User: How does this nanobody sit on its target, a GIY-YIG domain-containing protein from Eubacteriales?

Target: MRDKIIRINWNKACLLDEAIASELSNTQGLYYISRVFGNKETSLYLGIATKNNTIRHRLIGHRDSWLRRYRGKIYIRIGHVIYPIKPDSSIIDHAESAILYEQSAVFYKNTSKTKSYSYKDLYRIENEGDIFELKPIIRMHDQE

Starting nanobody: EVQLVESGGGLVQAGGSLRLSCVASGIIVSKTYMAWYRQPPGNERDWVATIYRGDTAYADSVKGRFTVSRDNAKNTLYLQMNSLEPEDTATYYCWDLFNDIWGQGTLVTVSS

Expert: Numbering each chain sequentially, the binder's CDR1 and CDR2 cover the target's Ile82 and Ile85, while its framework meets Lys86. CDR3 lies against the target's Asn9, Asn11, His80 and helical Leu24. All structures and binding effects here are computed, not measured in a laboratory. Each round is compared with the reference, the best design so far.

User: The binder's Thr50 rests against the target's Ile85. Does Thr50Met hurt binding?

Expert: Yes, predicted binding suffers badly. No reliable pose emerges, perhaps because methionine is too long for this spot.

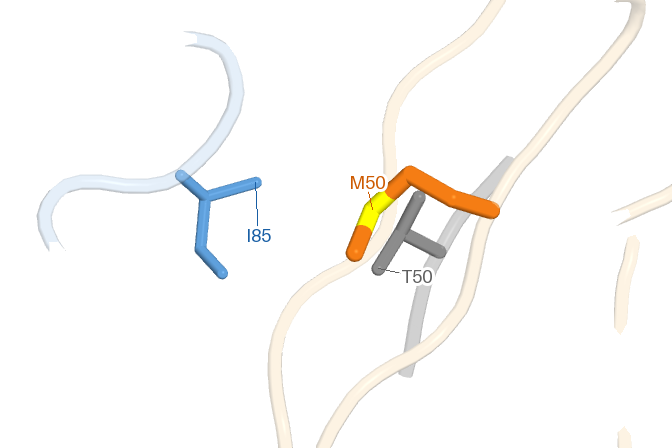
Thr50Met near Ile85, with the old side chain gray, the new one orange and target residues blue. Dashes in these pictures mark polar contacts in a single prediction; only those that persist from model to model count as bonds in the text.

User: Tyr52 leans on the target's Ile82. Is binding impaired by Tyr52Lys?

Expert: Yes, severely, in the prediction. The binder finds no convincing placement; a flexible, charged chain probably cannot replace a ring against that hydrophobic residue.

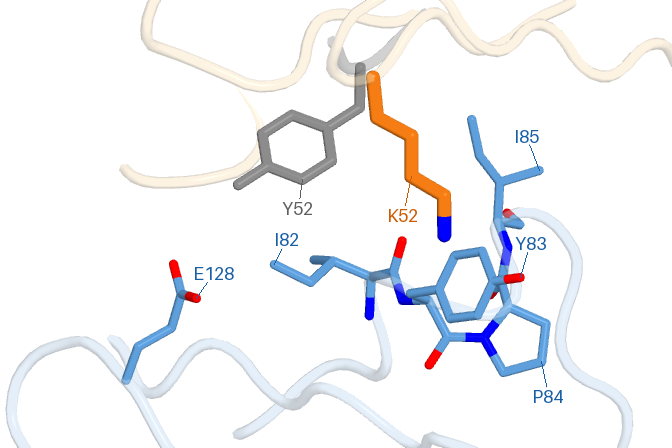
Tyr52Lys, laid onto the earlier pose, near Ile82 and Ile85.

User: Ile28 has no steady target contact. Leu97 touches the target's His80 and hydrogen-bonds through its backbone to Asn11; Asp100 hydrogen-bonds to Ser22 and touches Leu24. Ile28Thr+Leu97Ile+Asp100Asn would impair recognition. True?

Expert: True, modelled recognition declines. The His80 and Ser22 contacts go, though the binder's Trp95 gains Thr27. Those losses may matter, but no single replacement can be blamed.

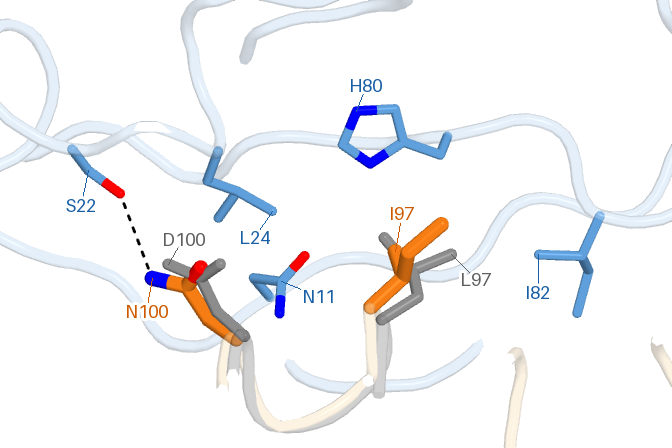
Leu97Ile+Asp100Asn near Asn11, Ser22, Leu24 and His80.

User: Phe98 touches the target's Asn9 and Ile82, its backbone bonding to Asn11. How would affinity compare with Phe98Ile?

Expert: Predicted affinity is higher, making this the reference. Ile98 keeps Asn9 and Asn11 but leaves Ile82, and Leu97 now reaches Asn9. The binder's Asp60 loses its salt bridge to Lys86, Lys63 its like-charge proximity to Lys86, and Asp100 its Ser22 bond. A smaller side chain may let CDR3 settle better.

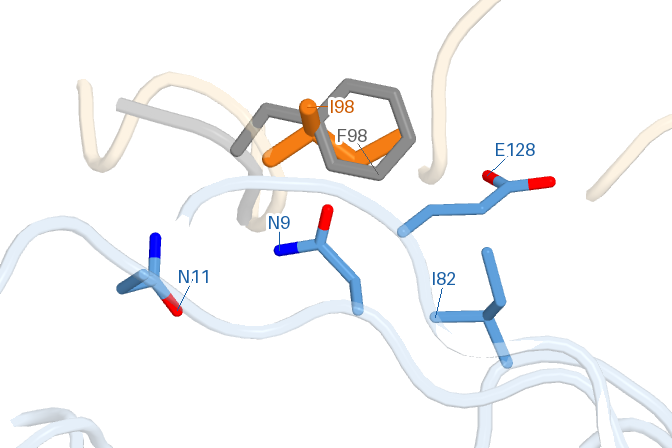
Phe98Ile near Asn9, Asn11 and Ile82.

User: Leu97 now touches both Asn9 and His80. Does Leu97Ile tend to improve or spoil binding?

Expert: It is predicted to spoil it. Ile97 keeps His80 and the Asn11 bond but loses Asn9, while Trp95 gains Thr27. Branching nearer the backbone may suit this version of the loop less well.

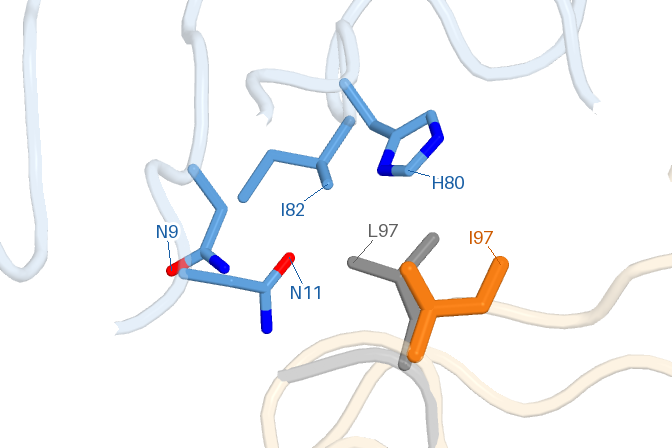
Leu97Ile near Asn9, Asn11 and His80.

User: With Ile98 present, Leu97 holds those same contacts, Asp100 touches only Leu24, and Ile28 has no steady partner. Does Ile28Thr+Leu97Ile+Asp100Asn hurt binding here?

Expert: Yes, heavily, according to the model. Ile97 merely grazes the target, Ile98 loses its Asn11 bond, and Tyr52 leaves Ile82. New salt bridges, from the binder's Arg45 to Glu23 and Asp60 to Lys86, apparently cannot compensate.

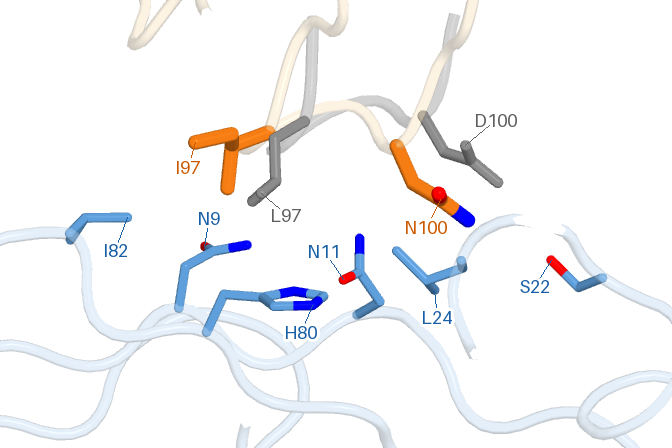
Leu97Ile+Asp100Asn near Asn9, Asn11, Leu24 and His80.

User: Thr56 just brushes the target's Ile85. Is binding impaired by Thr56Ser?

Expert: No, predicted binding is preserved, and the reference stays. Serine brushes Ile85 too, so the missing methyl probably contributes little.

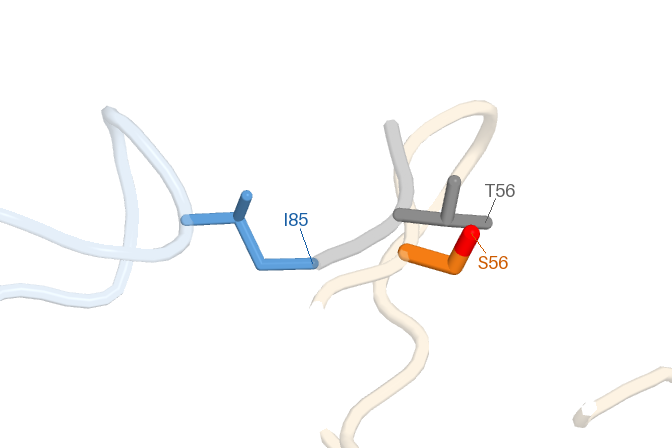
Thr56Ser near Ile85.

User: Asp100 lies against the target's Leu24. Asp100Asn alone would impair recognition. True?

Expert: True, computed recognition weakens. Asn100 still touches Leu24, and Asp60 regains its Lys86 salt bridge, so the contacts do not explain the decline.

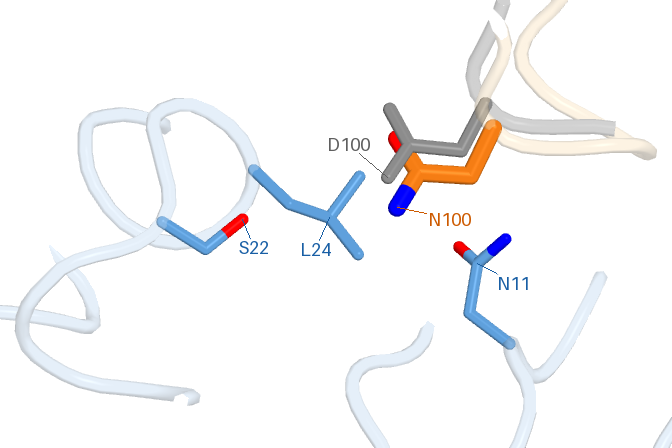
Asp100Asn near Asn11, Ser22 and Leu24.

User: Tyr52 covers Ile82, and Thr56 skims Ile85. How would affinity compare with Tyr52Ile+Thr56Val?

Expert: Expected affinity is far lower, with no dependable pose. Losing the tyrosine ring is the likelier cause, given the lysine result, though neither replacement is isolated.

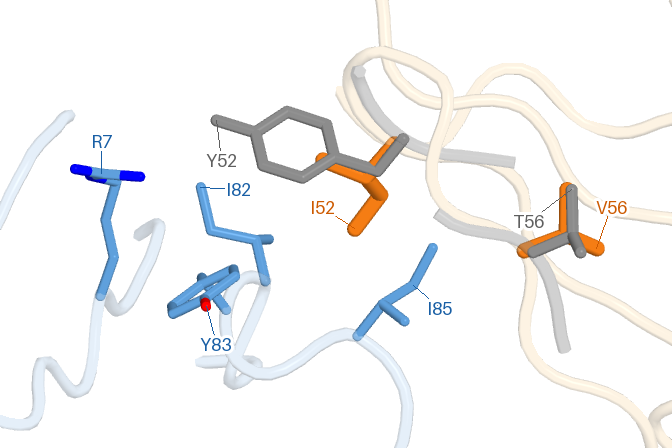
Tyr52Ile+Thr56Val near Arg7, Ile82 and Ile85.

User: Ile51 grazes the target's Ile85, and Gly54 has no steady contact. Does Ile51Thr+Gly54Ser improve or spoil binding?

Expert: Neither, by the prediction, so it is not kept. Both positions remain peripheral. Leu97 loses Asn9, suggesting that this contact alone is not decisive.

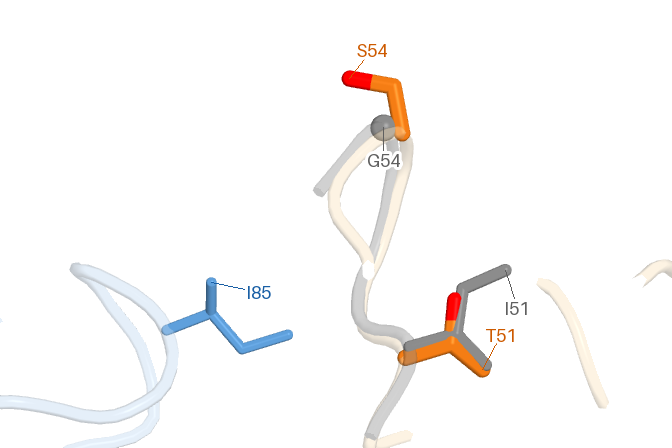
Ile51Thr+Gly54Ser near Ile85.

User: Ala57 nestles against the target's Ile85 and Lys86. Does Ala57Leu hurt binding?

Expert: Yes, modelled binding drops. Leu57 keeps only Lys86, and the binder's Trp47 loses that lysine. The larger side chain may hold this target loop away.

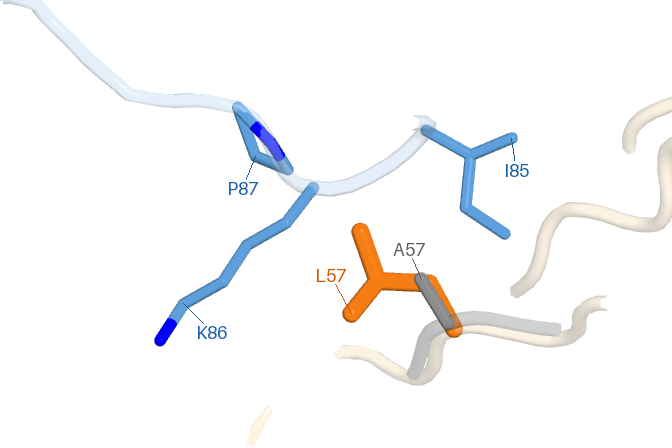
Ala57Leu near Ile85, Lys86 and Pro87.

User: Arg53 sits near the target's similarly charged Arg7. Is binding impaired by Arg53Trp?

Expert: Yes, predicted binding is greatly impaired. The charge pairing disappears, but Trp53 finds no steady partner and Tyr52 loses Ile82. The bulky ring may disturb CDR2.

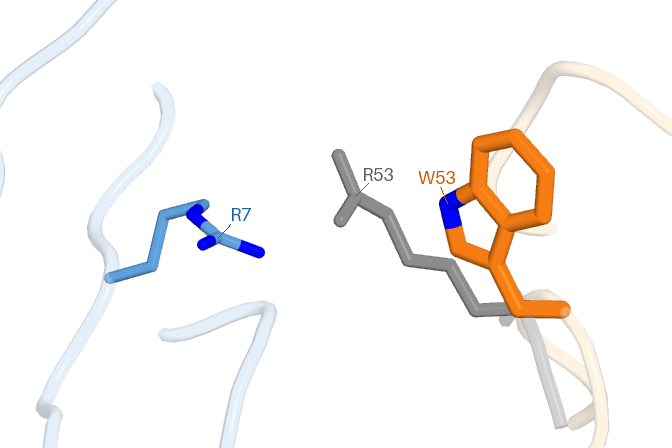
Arg53Trp near Arg7.

User: Ile98 touches Asn9 and bonds to Asn11, while Asp100 meets Leu24. Ile98Pro+Asp100Asn would impair recognition. True?

Expert: Not true; predicted recognition improves, and this becomes the reference. Those contacts persist, Tyr52 gains a hydrogen bond to the target's Arg7, and Trp47 loses Lys86. Proline may stiffen the loop usefully. Since Asp100Asn alone is unfavorable, the gain probably comes from proline or the pairing.

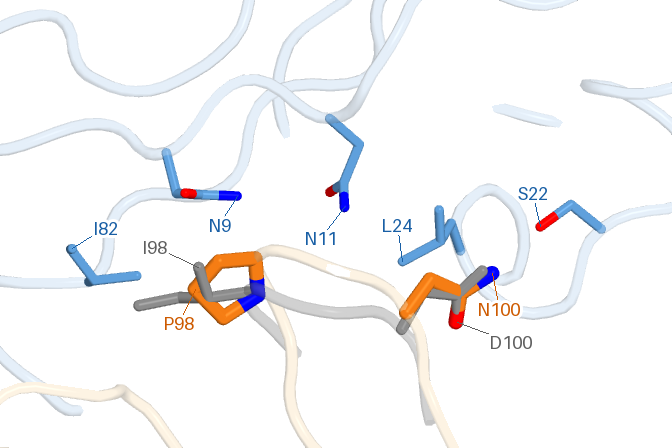
Ile98Pro+Asp100Asn near Asn9, Asn11 and Leu24.

User: Pro98 now supplies the Asn9 contact and the backbone bond to Asn11. How would affinity compare with Pro98His?

Expert: Computed affinity is lower. His98 keeps the bond but loses Asn9, and Tyr52 lets go of Arg7. Trp47 regains Lys86, and the binder's Tyr33 bonds to Ile85's backbone. As with phenylalanine, an aromatic ring seems to fit less well than a compact aliphatic group.

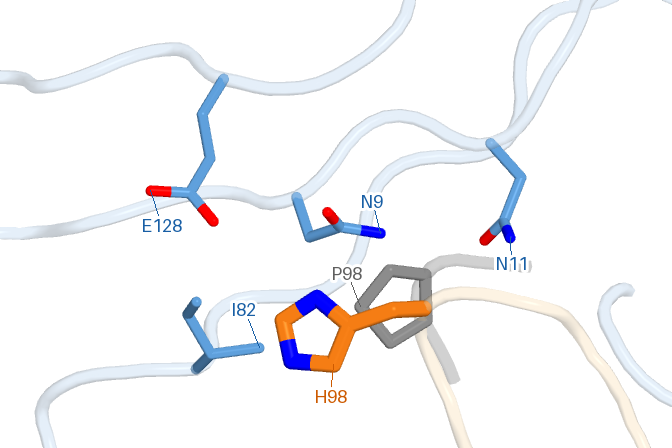
Pro98His near Asn9, Asn11 and Ile82.

User: Ile51 still only skims Ile85. Does Ile51Thr alone improve or spoil binding?

Expert: It seems to do neither in the model, leaving the reference unchanged. Threonine makes the same glancing contact, so the target probably depends little on this side chain.

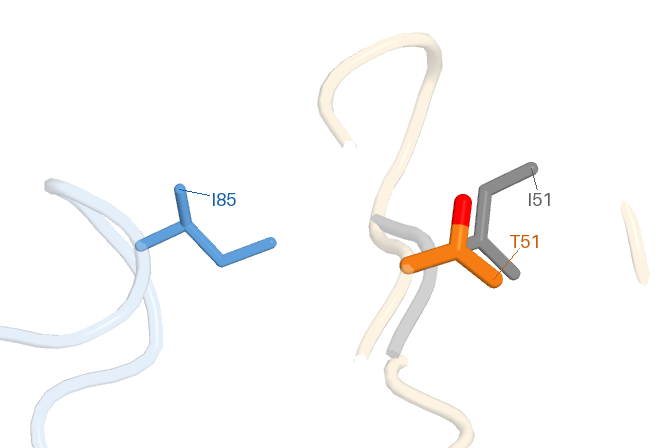
Ile51Thr near Ile85.

User: Ile28 remains without a steady partner, Thr56 brushes Ile85, and Leu97 touches His80 and bonds to Asn11. Does Ile28Thr+Thr56Ser+Leu97Ile hurt binding?

Expert: No, it is predicted to help, and all three carry forward. Thr28 and Ser56 stay peripheral, while Ile97 keeps Asn11 but leaves His80. Trp47 regains Lys86, and the binder's Trp95 and Trp102 reach the target's Glu23. That added packing may explain the gain. No replacement earns individual credit, but the earlier setbacks with Leu97Ile suggest that its surroundings, now including Pro98, matter.

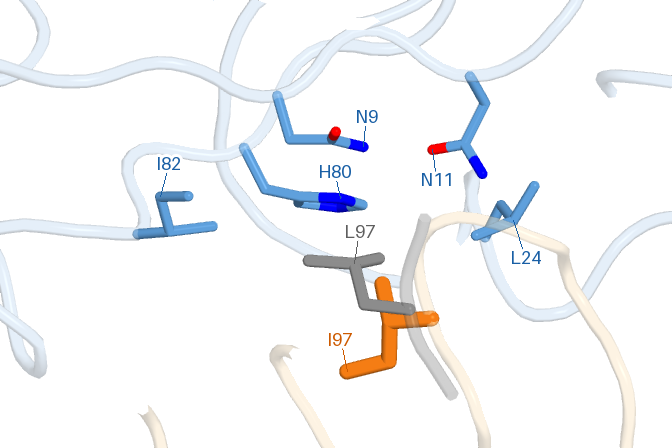
Leu97Ile near Asn9, Asn11, Leu24 and His80.

User: Which design is best overall, and what does this target want?

Expert: The best carries Ile28Thr+Thr56Ser+Leu97Ile+Phe98Pro+Asp100Asn. It is predicted to bind far better than the start, with a confidently modelled interface.

Final nanobody: EVQLVESGGGLVQAGGSLRLSCVASGITVSKTYMAWYRQPPGNERDWVATIYRGDSAYADSVKGRFTVSRDNAKNTLYLQMNSLEPEDTATYYCWDIPNNIWGQGTLVTVSS

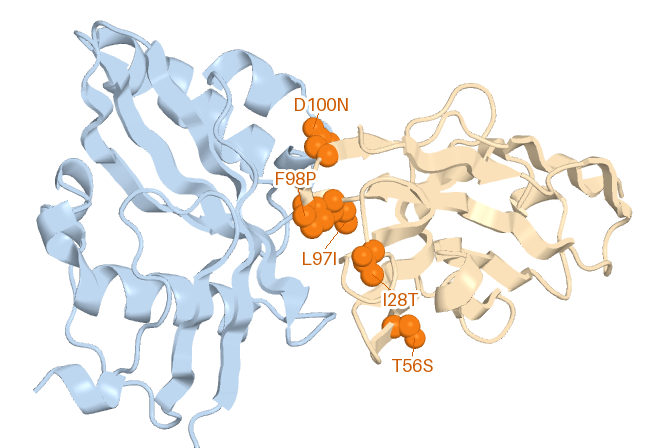
The final complex, with the target pale blue, the binder pale orange and side chains differing from the start as orange spheres.

The predictions favor the binder's Tyr33 and Tyr52 rings over the target's Ile82, with small Thr50, Asp55 and Ala57 along Ile85 and Lys86, and Trp47 against that lysine. In CDR3, they favor backbone hydrogen bonds from positions 97 and 98 to the target's Asn11, and a compact aliphatic residue at 98 against Asn9. The binder's Trp95, Asn100 and Trp102 cover the helical Glu23 and Leu24. Ile97 and Asn100 appear in improved designs only alongside Pro98, while binder positions 51, 54 and 56 tolerate the modest changes tried.

The predictions argue against extra bulk at binder positions 50 and 57, giving up the ring at 52, tryptophan at 53, and aromatic rings at 98. They also suggest that gaining a salt bridge does not make up for loosening the hold on Asn11 and Ile82.